Nanobody variants against an actinomycete acyl dehydratase

Our target is an acyl dehydratase from Actinomycetes, or possibly one domain of it. The site is a stretch of beta strands and neighbouring loops, and the binder is a nanobody. Every structure and binding effect here is a computed estimate that experiments would still have to confirm.

The target sequence is: MGITRTATHTFSSEQIDVCARLTGDLGAHHMGGHGDRRMAQGALTLTAVPLLAEPGVHMRKLSFTFLAPVFAGDTVTATVSVQEAEQAPDVPDGHVVLDCEVRVAGDDGAPVLAGTGVAELPRELFAELTREGS

The starting nanobody is: EVQLVESGGGLVQPGGSLTLSCAASGFTFSRNWLAWYRQAPGKKRELVAGISTFGYKNYMDSVKGRFTISRDNAKNSVYLQMNSLRAEDTAVYYCAAENLTPDYKSYWGQGTLVTVSS

Folding the sequences together gives this model.
């Protein structure tokens, strides 16, 4: 049993500033004065991915590669696909473990970020999310 | 040697249907995200449809309800069923495979031409 979710997001200079302050990543690429476009931090790009921060969802593992830069004003499309894992150690009673695939793409469909993960959540929450995705 | 070979392109009238096929070899097909891209003359290449290793499908808005992507891991093949074709669907269609692991790799076919014209 599994689901997929897609979301779009446009990164702003303000979000880049917030991310810089939170992470301490103040590189010139992110702070302006470097040509006409500011580059989003890799960590900020990941925030476009749906499902991963839903209340009750615990990411056990997330592995990904940054494949291309994203700049302020760019819009990305993020897709996450999840399926109940066939083999999962240490699953708490009433929980499920999901295998995840993550892909973030630019407006031409080319990948900006790609990866895999393992999520854990209450079975009741997973059933609810599955109904919403129909 | 990695190969992706598309077939099934051709000339079709508006409202018609075509099925594109892509046969793959030389890599672990079942571990790859699969996609169809297209590129019309003078336009940027665009992602038409993708299918996860789990079999879940995603589409660009303009083809939703008309196109269906599918995969057959036993035959190392991915398909695109195109129904209710329109002139704006005219393009070269490319099959692609992407390994989403941290050692990311992508593979591309040579393309097959679809022309929608009366």
């Amino acid at each position: 049993m599994g689901i997929t979710r897609t979301a779009t997001h446009t990164f702003s200079s303000e979000q880049i500033d917030v991310c810089a302050r939170l992470t301490g990543d103040l590189g010139a690429h992110h702070m302006g004065g470097h040509g006409d476009r500011r580059m989003a931090q890799g960590a900020l790009t990941l925030t476009a991915v749906p499902l991963l921060a839903e209340p009750g969802v615990h990411m056990r593992k997330l592995s990904f590669t940054f494949l291309a830069p994203v700049f302020a004003g760019d819009t990305v499309t993020a897709t996450v696909s999840v399926q109940e894992a066939e083999q999962a150690p240490d699953v708490p009673d009433g929980h499920v473990v999901l295998d995840c695939e993550v892909r973030v793409a630019g407006d031409d469909g080319a990948p900006v970020l790609a990866g895999t993960g393992v999520a854990e959540l209450p079975r009741e929450l997973f059933a609810e999310l599955t109904r919403e995705g129909s | 040697e990695v190969q992706l070979v598309e077939s099934g392109g051709g000339l079709v009238q508006p409202g018609g249907s075509l099925t594109l096929s892509c046969a793959a070899s030389g890599f672990t097909f079942s571990r790859n995200w699969l996609a169809w891209y297209r590129q019309a003359p003078g336009k940027k290449r665009e992602l038409v449809a993708g299918i996860s290793t789990f079999g879940y499908k995603n589409y660009m808005d303009s083809v939703k309800g008309r196109f269906t992507i599918s995969r057959d891991n036993a035959k190392n093949s991915v398909y695109l069923q195109m129904n209710s074709l329109r002139a704006e669907d005219t393009a070269v269609y490319y099959c692609a495979a992407e390994n989403l692991t941290p050692d990311y790799k992508s593979y591309w076919g040579q393309g097959t031409l679809v022309t929608v014209s009366s």

Numbering runs sequentially along each chain, without an antibody scheme. At the start, the target's R103 meets three binder residues: W33 of CDR1 lies against it, framework Y37 hydrogen bonds to it, and E98 of CDR3 forms a salt bridge. On the same strand, the target's E101 touches the binder's T53, F54 and L100. Each round mutates the baseline, meaning the best design so far.

We begin with T53->E + N58->R in CDR2, and the modelled interaction gets much weaker. T53 had hydrogen bonded to the target's E101, and N58 to its T6, but the variant has no reliable placement. A carboxylate facing E101 is a plausible cause, although the two mutations cannot be separated here.

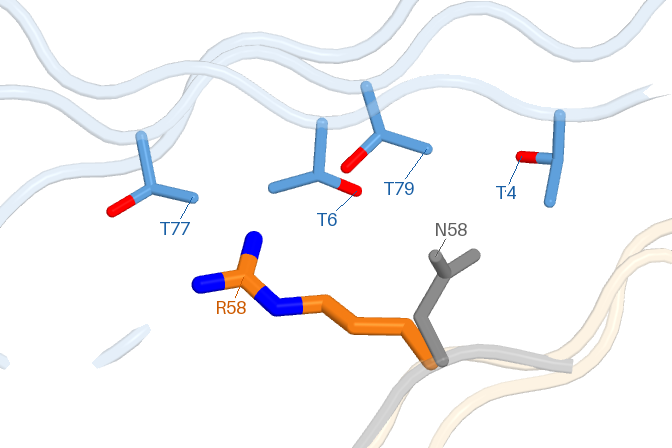
N58->R is overlaid on the earlier pose, with the old side chain gray, the new one orange, and target T4, T6, T77 and T79 blue. These views use one predicted model apiece and draw its polar contacts as dashes; a bond that most other predictions lack is treated as absent in the text.

Round two, Y104->W in CDR3, also weakens the modelled interaction greatly. The tyrosine rests on the target's L67 and A114, and with tryptophan no convincing complex forms. The larger ring may not fit this small hydrophobic patch.

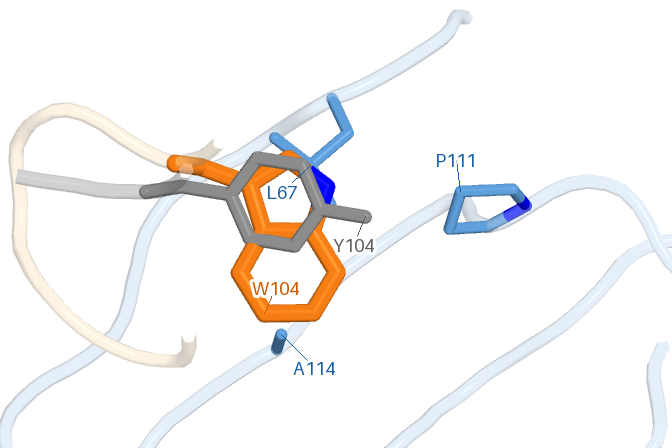
Y104->W is shown with target L67, P111 and A114.

Next comes L100->V in CDR3, and predicted binding is far weaker. Leucine had reached the target's E101, while the variant's position is uncertain. Valine is shorter and branches near the backbone, so it may lose that reach or bend the loop.

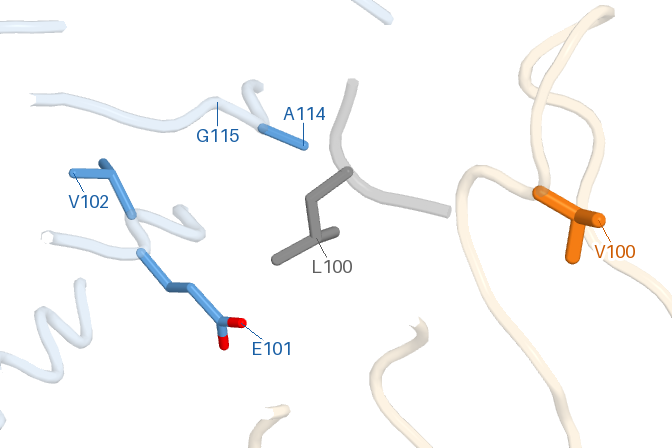
L100->V is overlaid on the earlier pose beside target E101, V102, A114 and G115.

With N58->S in CDR2, the modelled interaction is about unchanged, and the baseline stays. Serine only grazes the target's T6, where asparagine made a hydrogen bond, suggesting that this bond contributes little.

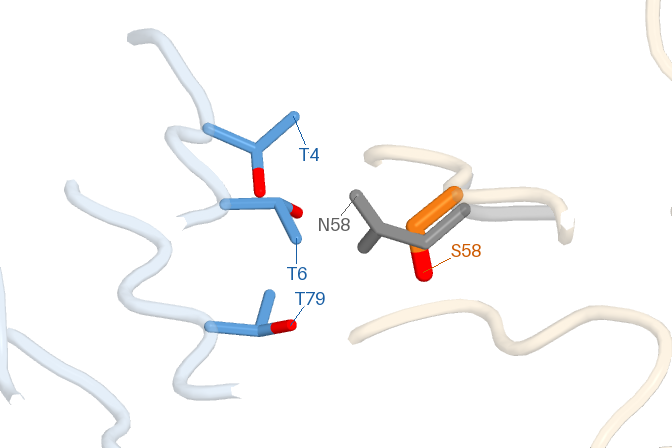
N58->S appears with target T4, T6 and T79.

Round five, F54->I in CDR2, gives a much weaker modelled interaction. The phenyl ring had covered the target's S81, V82, Q83, D99 and E101, and the variant cannot be placed with confidence. A flat ring probably spans neighbouring strands better than a branched chain does.

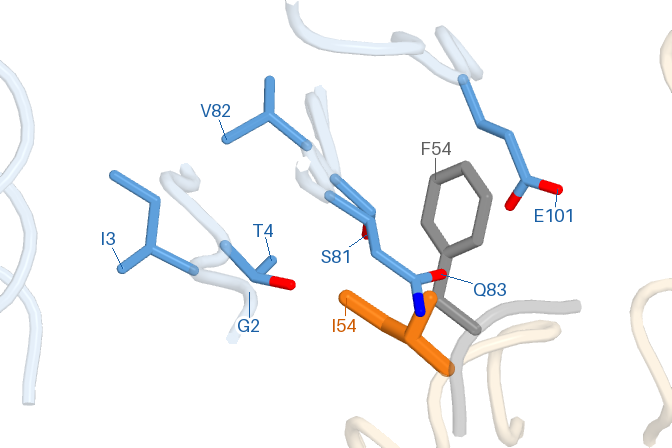
F54->I is shown among target residues including S81, V82, Q83 and E101.

Combining S52->A + Y104->W, in CDR2 and CDR3, leaves predicted binding far weaker. S52 had only brushed the target's S81 and E101, and no dependable pose remains. Since the tryptophan was damaging alone, we learn little about the alanine.

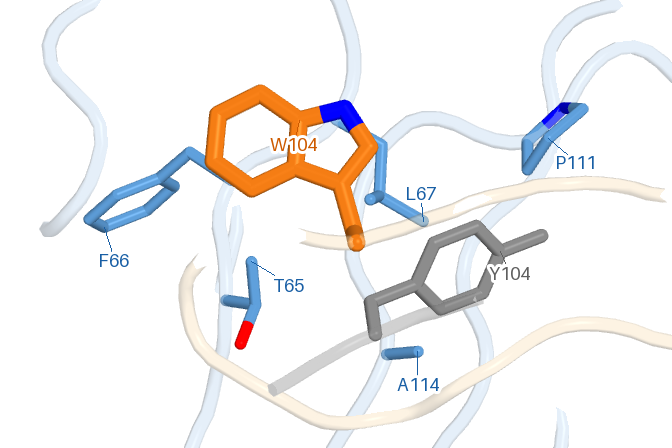
Y104->W is drawn with target T65, F66, L67, P111 and A114.

Round seven pairs K57->T + T101->S, in CDR2 and CDR3. The modelled interaction gets much stronger, and both mutations enter the baseline. Position 57 hardly meets the target's T4 before or after. The binder's residue 101, however, goes from skimming the target's T65 to hydrogen bonding with S63 and T116 and nestling against G115 and T116.

The binder's L100 also reaches target G115, while hydrogen bonds from N58 to target T6 and from the P102 backbone to target T65 disappear. Losing a methyl group may let CDR3 settle closer to the sheet. The contacts point toward the serine, but neither mutation is tested alone.

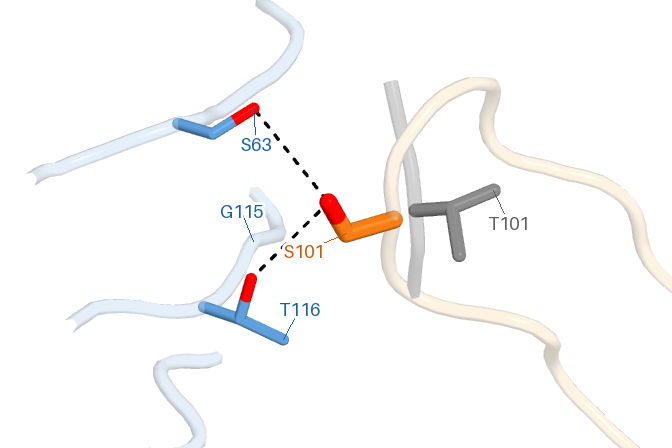
T101->S is shown with target S63, G115 and T116.

Y56->A in CDR2 makes the modelled interaction stronger, and it is carried forward. Tyrosine had lain across the target's G2, I3 and T4, hydrogen bonding to the G2 backbone, whereas alanine simply touches G2 and I3. Around it, the binder's T57 gains a backbone hydrogen bond to target T4, N58 meets target T79, and F54 trades target D99 for G2. The smaller side chain seems to let the whole loop sit better.

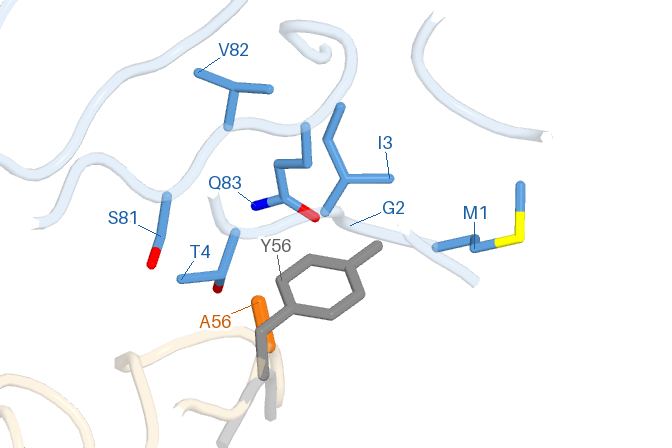
Y56->A appears with target residues including G2, I3 and T4.

In round nine, T53->D in CDR2 sharply weakens predicted binding. Threonine's backbone and side-chain hydrogen bonds to the target's E101 give way to two negative charges close together, and the binder's F54 loses target G2. Repulsion is the likely reason, which would also fit the earlier glutamate here.

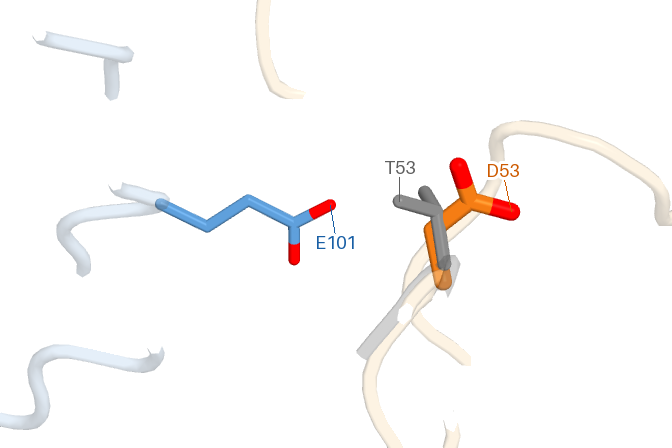
T53->D is shown beside target E101.

Now take W33->Q + S52->D, in CDR1 and CDR2: the modelled interaction is much weaker. No trustworthy pose emerges. The pair removes the ring lying against the target's R103 and puts an acid where serine sat near its E101, and either could be responsible.

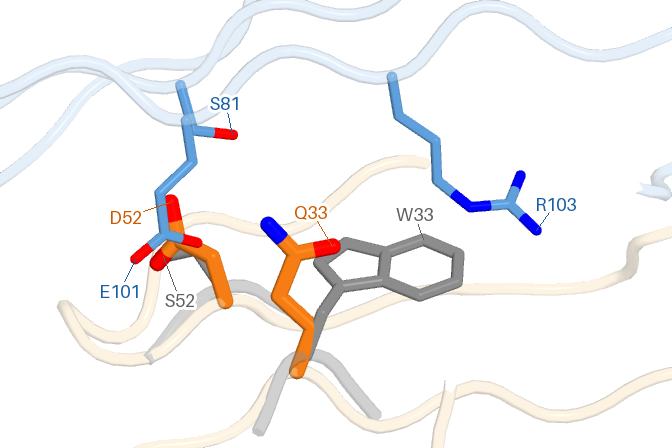
W33->Q + S52->D is overlaid on the earlier pose with target S81, E101 and R103.

Round eleven brings F54->L + L100->W, in CDR2 and CDR3, and a far weaker modelled interaction. Both original residues touched the target's E101, with L100 also on G115, and the variant has no clear docking position. Lost aromatic packing, added bulk or both could explain it.

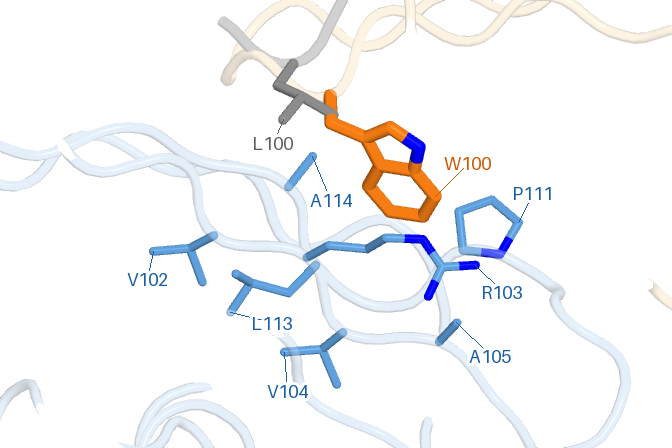
L100->W is shown among target residues including V102, R103, P111 and A114.

After E98->L in CDR3, predicted binding is much weaker. Leucine still touches the target's R103 but cannot form the salt bridge. The binder also loses Y37's hydrogen bond to R103, L100's contact with target G115 and S101's hydrogen bond to target T116. The charge pair appears to hold the surrounding interface in place.

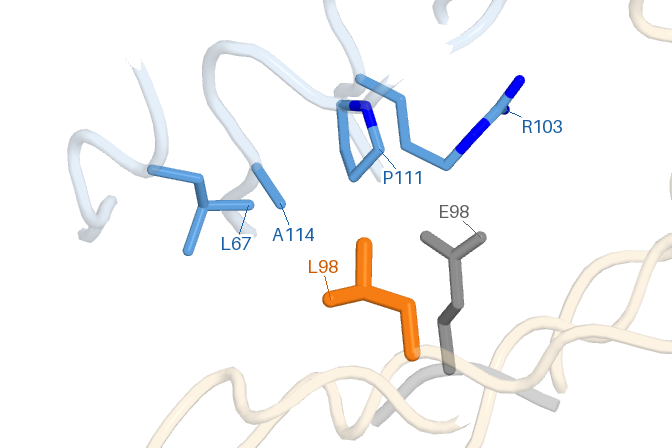
E98->L is drawn with target L67, R103, P111 and A114.

Round thirteen is F54->Y in CDR2, and the modelled interaction gets weaker. The ring keeps most of its partners but exchanges the target's G2 for D99. The added hydroxyl may nudge it out of position, though the contacts alone do not settle why.

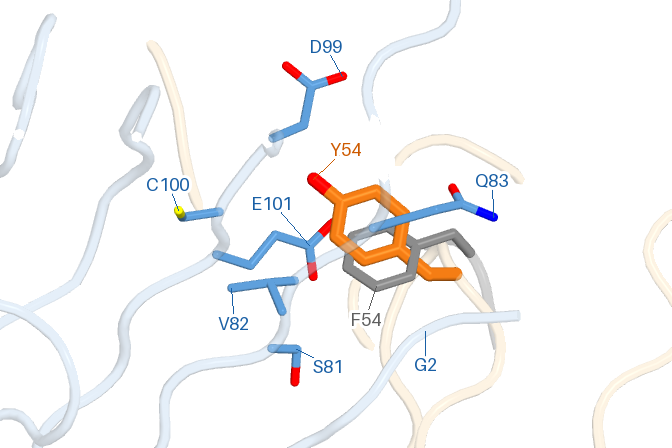
F54->Y appears with target residues including G2, S81, Q83, D99 and E101.

At the same position, F54->T weakens the modelled interaction greatly. The variant finds no reliable pose, presumably because threonine is too small to cover the target from G2 across to E101 as the ring does.

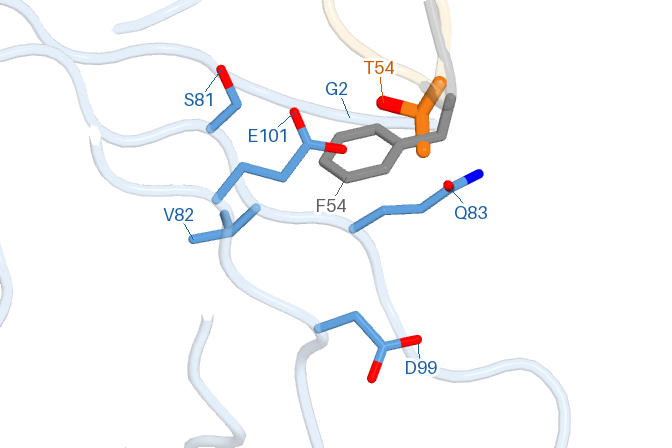
F54->T is shown with target G2, S81, V82, Q83, D99 and E101.

T57->P in CDR2 leaves predicted binding essentially level, so the baseline keeps threonine. The backbone hydrogen bond to the target's T4 survives. Proline has no backbone NH to donate, which suggests that this bond uses the carbonyl and depends little on the side chain.

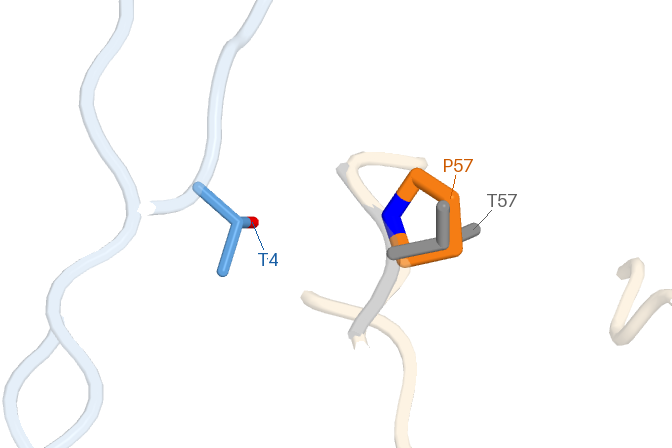
T57->P is shown beside target T4.

With F54->Y + S101->R, in CDR2 and CDR3, the modelled interaction becomes much weaker. Tyrosine again leaves the target's G2, now touching D99 and C100. Arginine gives up serine's hold on target G115 and T116 and merely grazes T65. The binder's L100 loses G115 too, although N58 gains target T4. Tyrosine alone costs less, so arginine probably adds to the damage, being too bulky for this close approach.

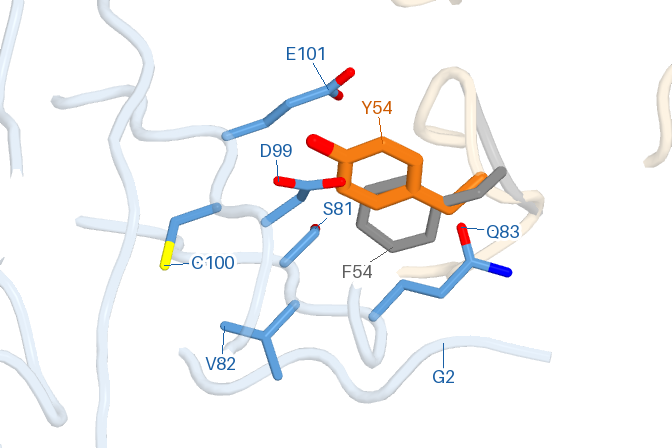
F54->Y is drawn with target residues including G2, Q83, D99, C100 and E101.

The best design overall carries Y56->A + K57->T + T101->S. Its modelled interaction is much stronger than that of the start, and its interface is predicted with moderate confidence.

Its sequence is: EVQLVESGGGLVQPGGSLTLSCAASGFTFSRNWLAWYRQAPGKKRELVAGISTFGATNYMDSVKGRFTISRDNAKNSVYLQMNSLRAEDTAVYYCAAENLSPDYKSYWGQGTLVTVSS

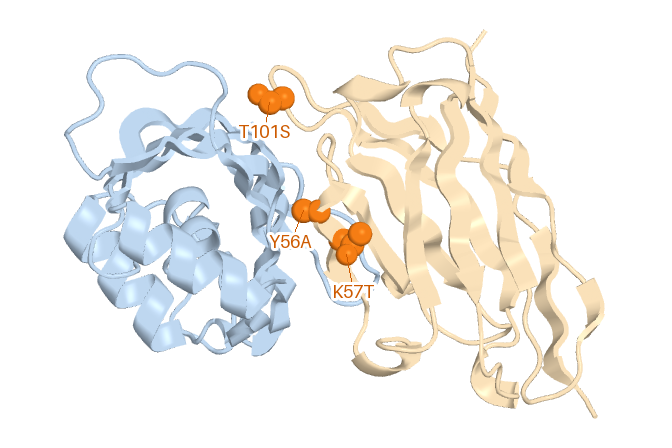
The whole final complex shows the target in pale blue and the binder in pale orange, with side chains that differ from the start as orange spheres.

So what does this target want from a binder? Around the target's R103, the predictions favor an acid at binder position 98, accompanied by W33 and Y37, though neither of those is varied alone. Around the target's E101, they favor a neutral hydrogen-bonding threonine at 53, phenylalanine at 54 and leucine at 100. On the target's L67 and A114, tyrosine at 104 does better than tryptophan.

Where the binder's loops come close to the target, the predictions favor small residues: alanine at 56 and, with less direct evidence, serine at 101. Positions 57 and 58 tolerate some change. The things to avoid, on these estimates, are acids near the target's E101, losing the salt bridge to its R103, replacing the binder's phenyl ring at 54, and extra bulk at binder positions 101 and 104.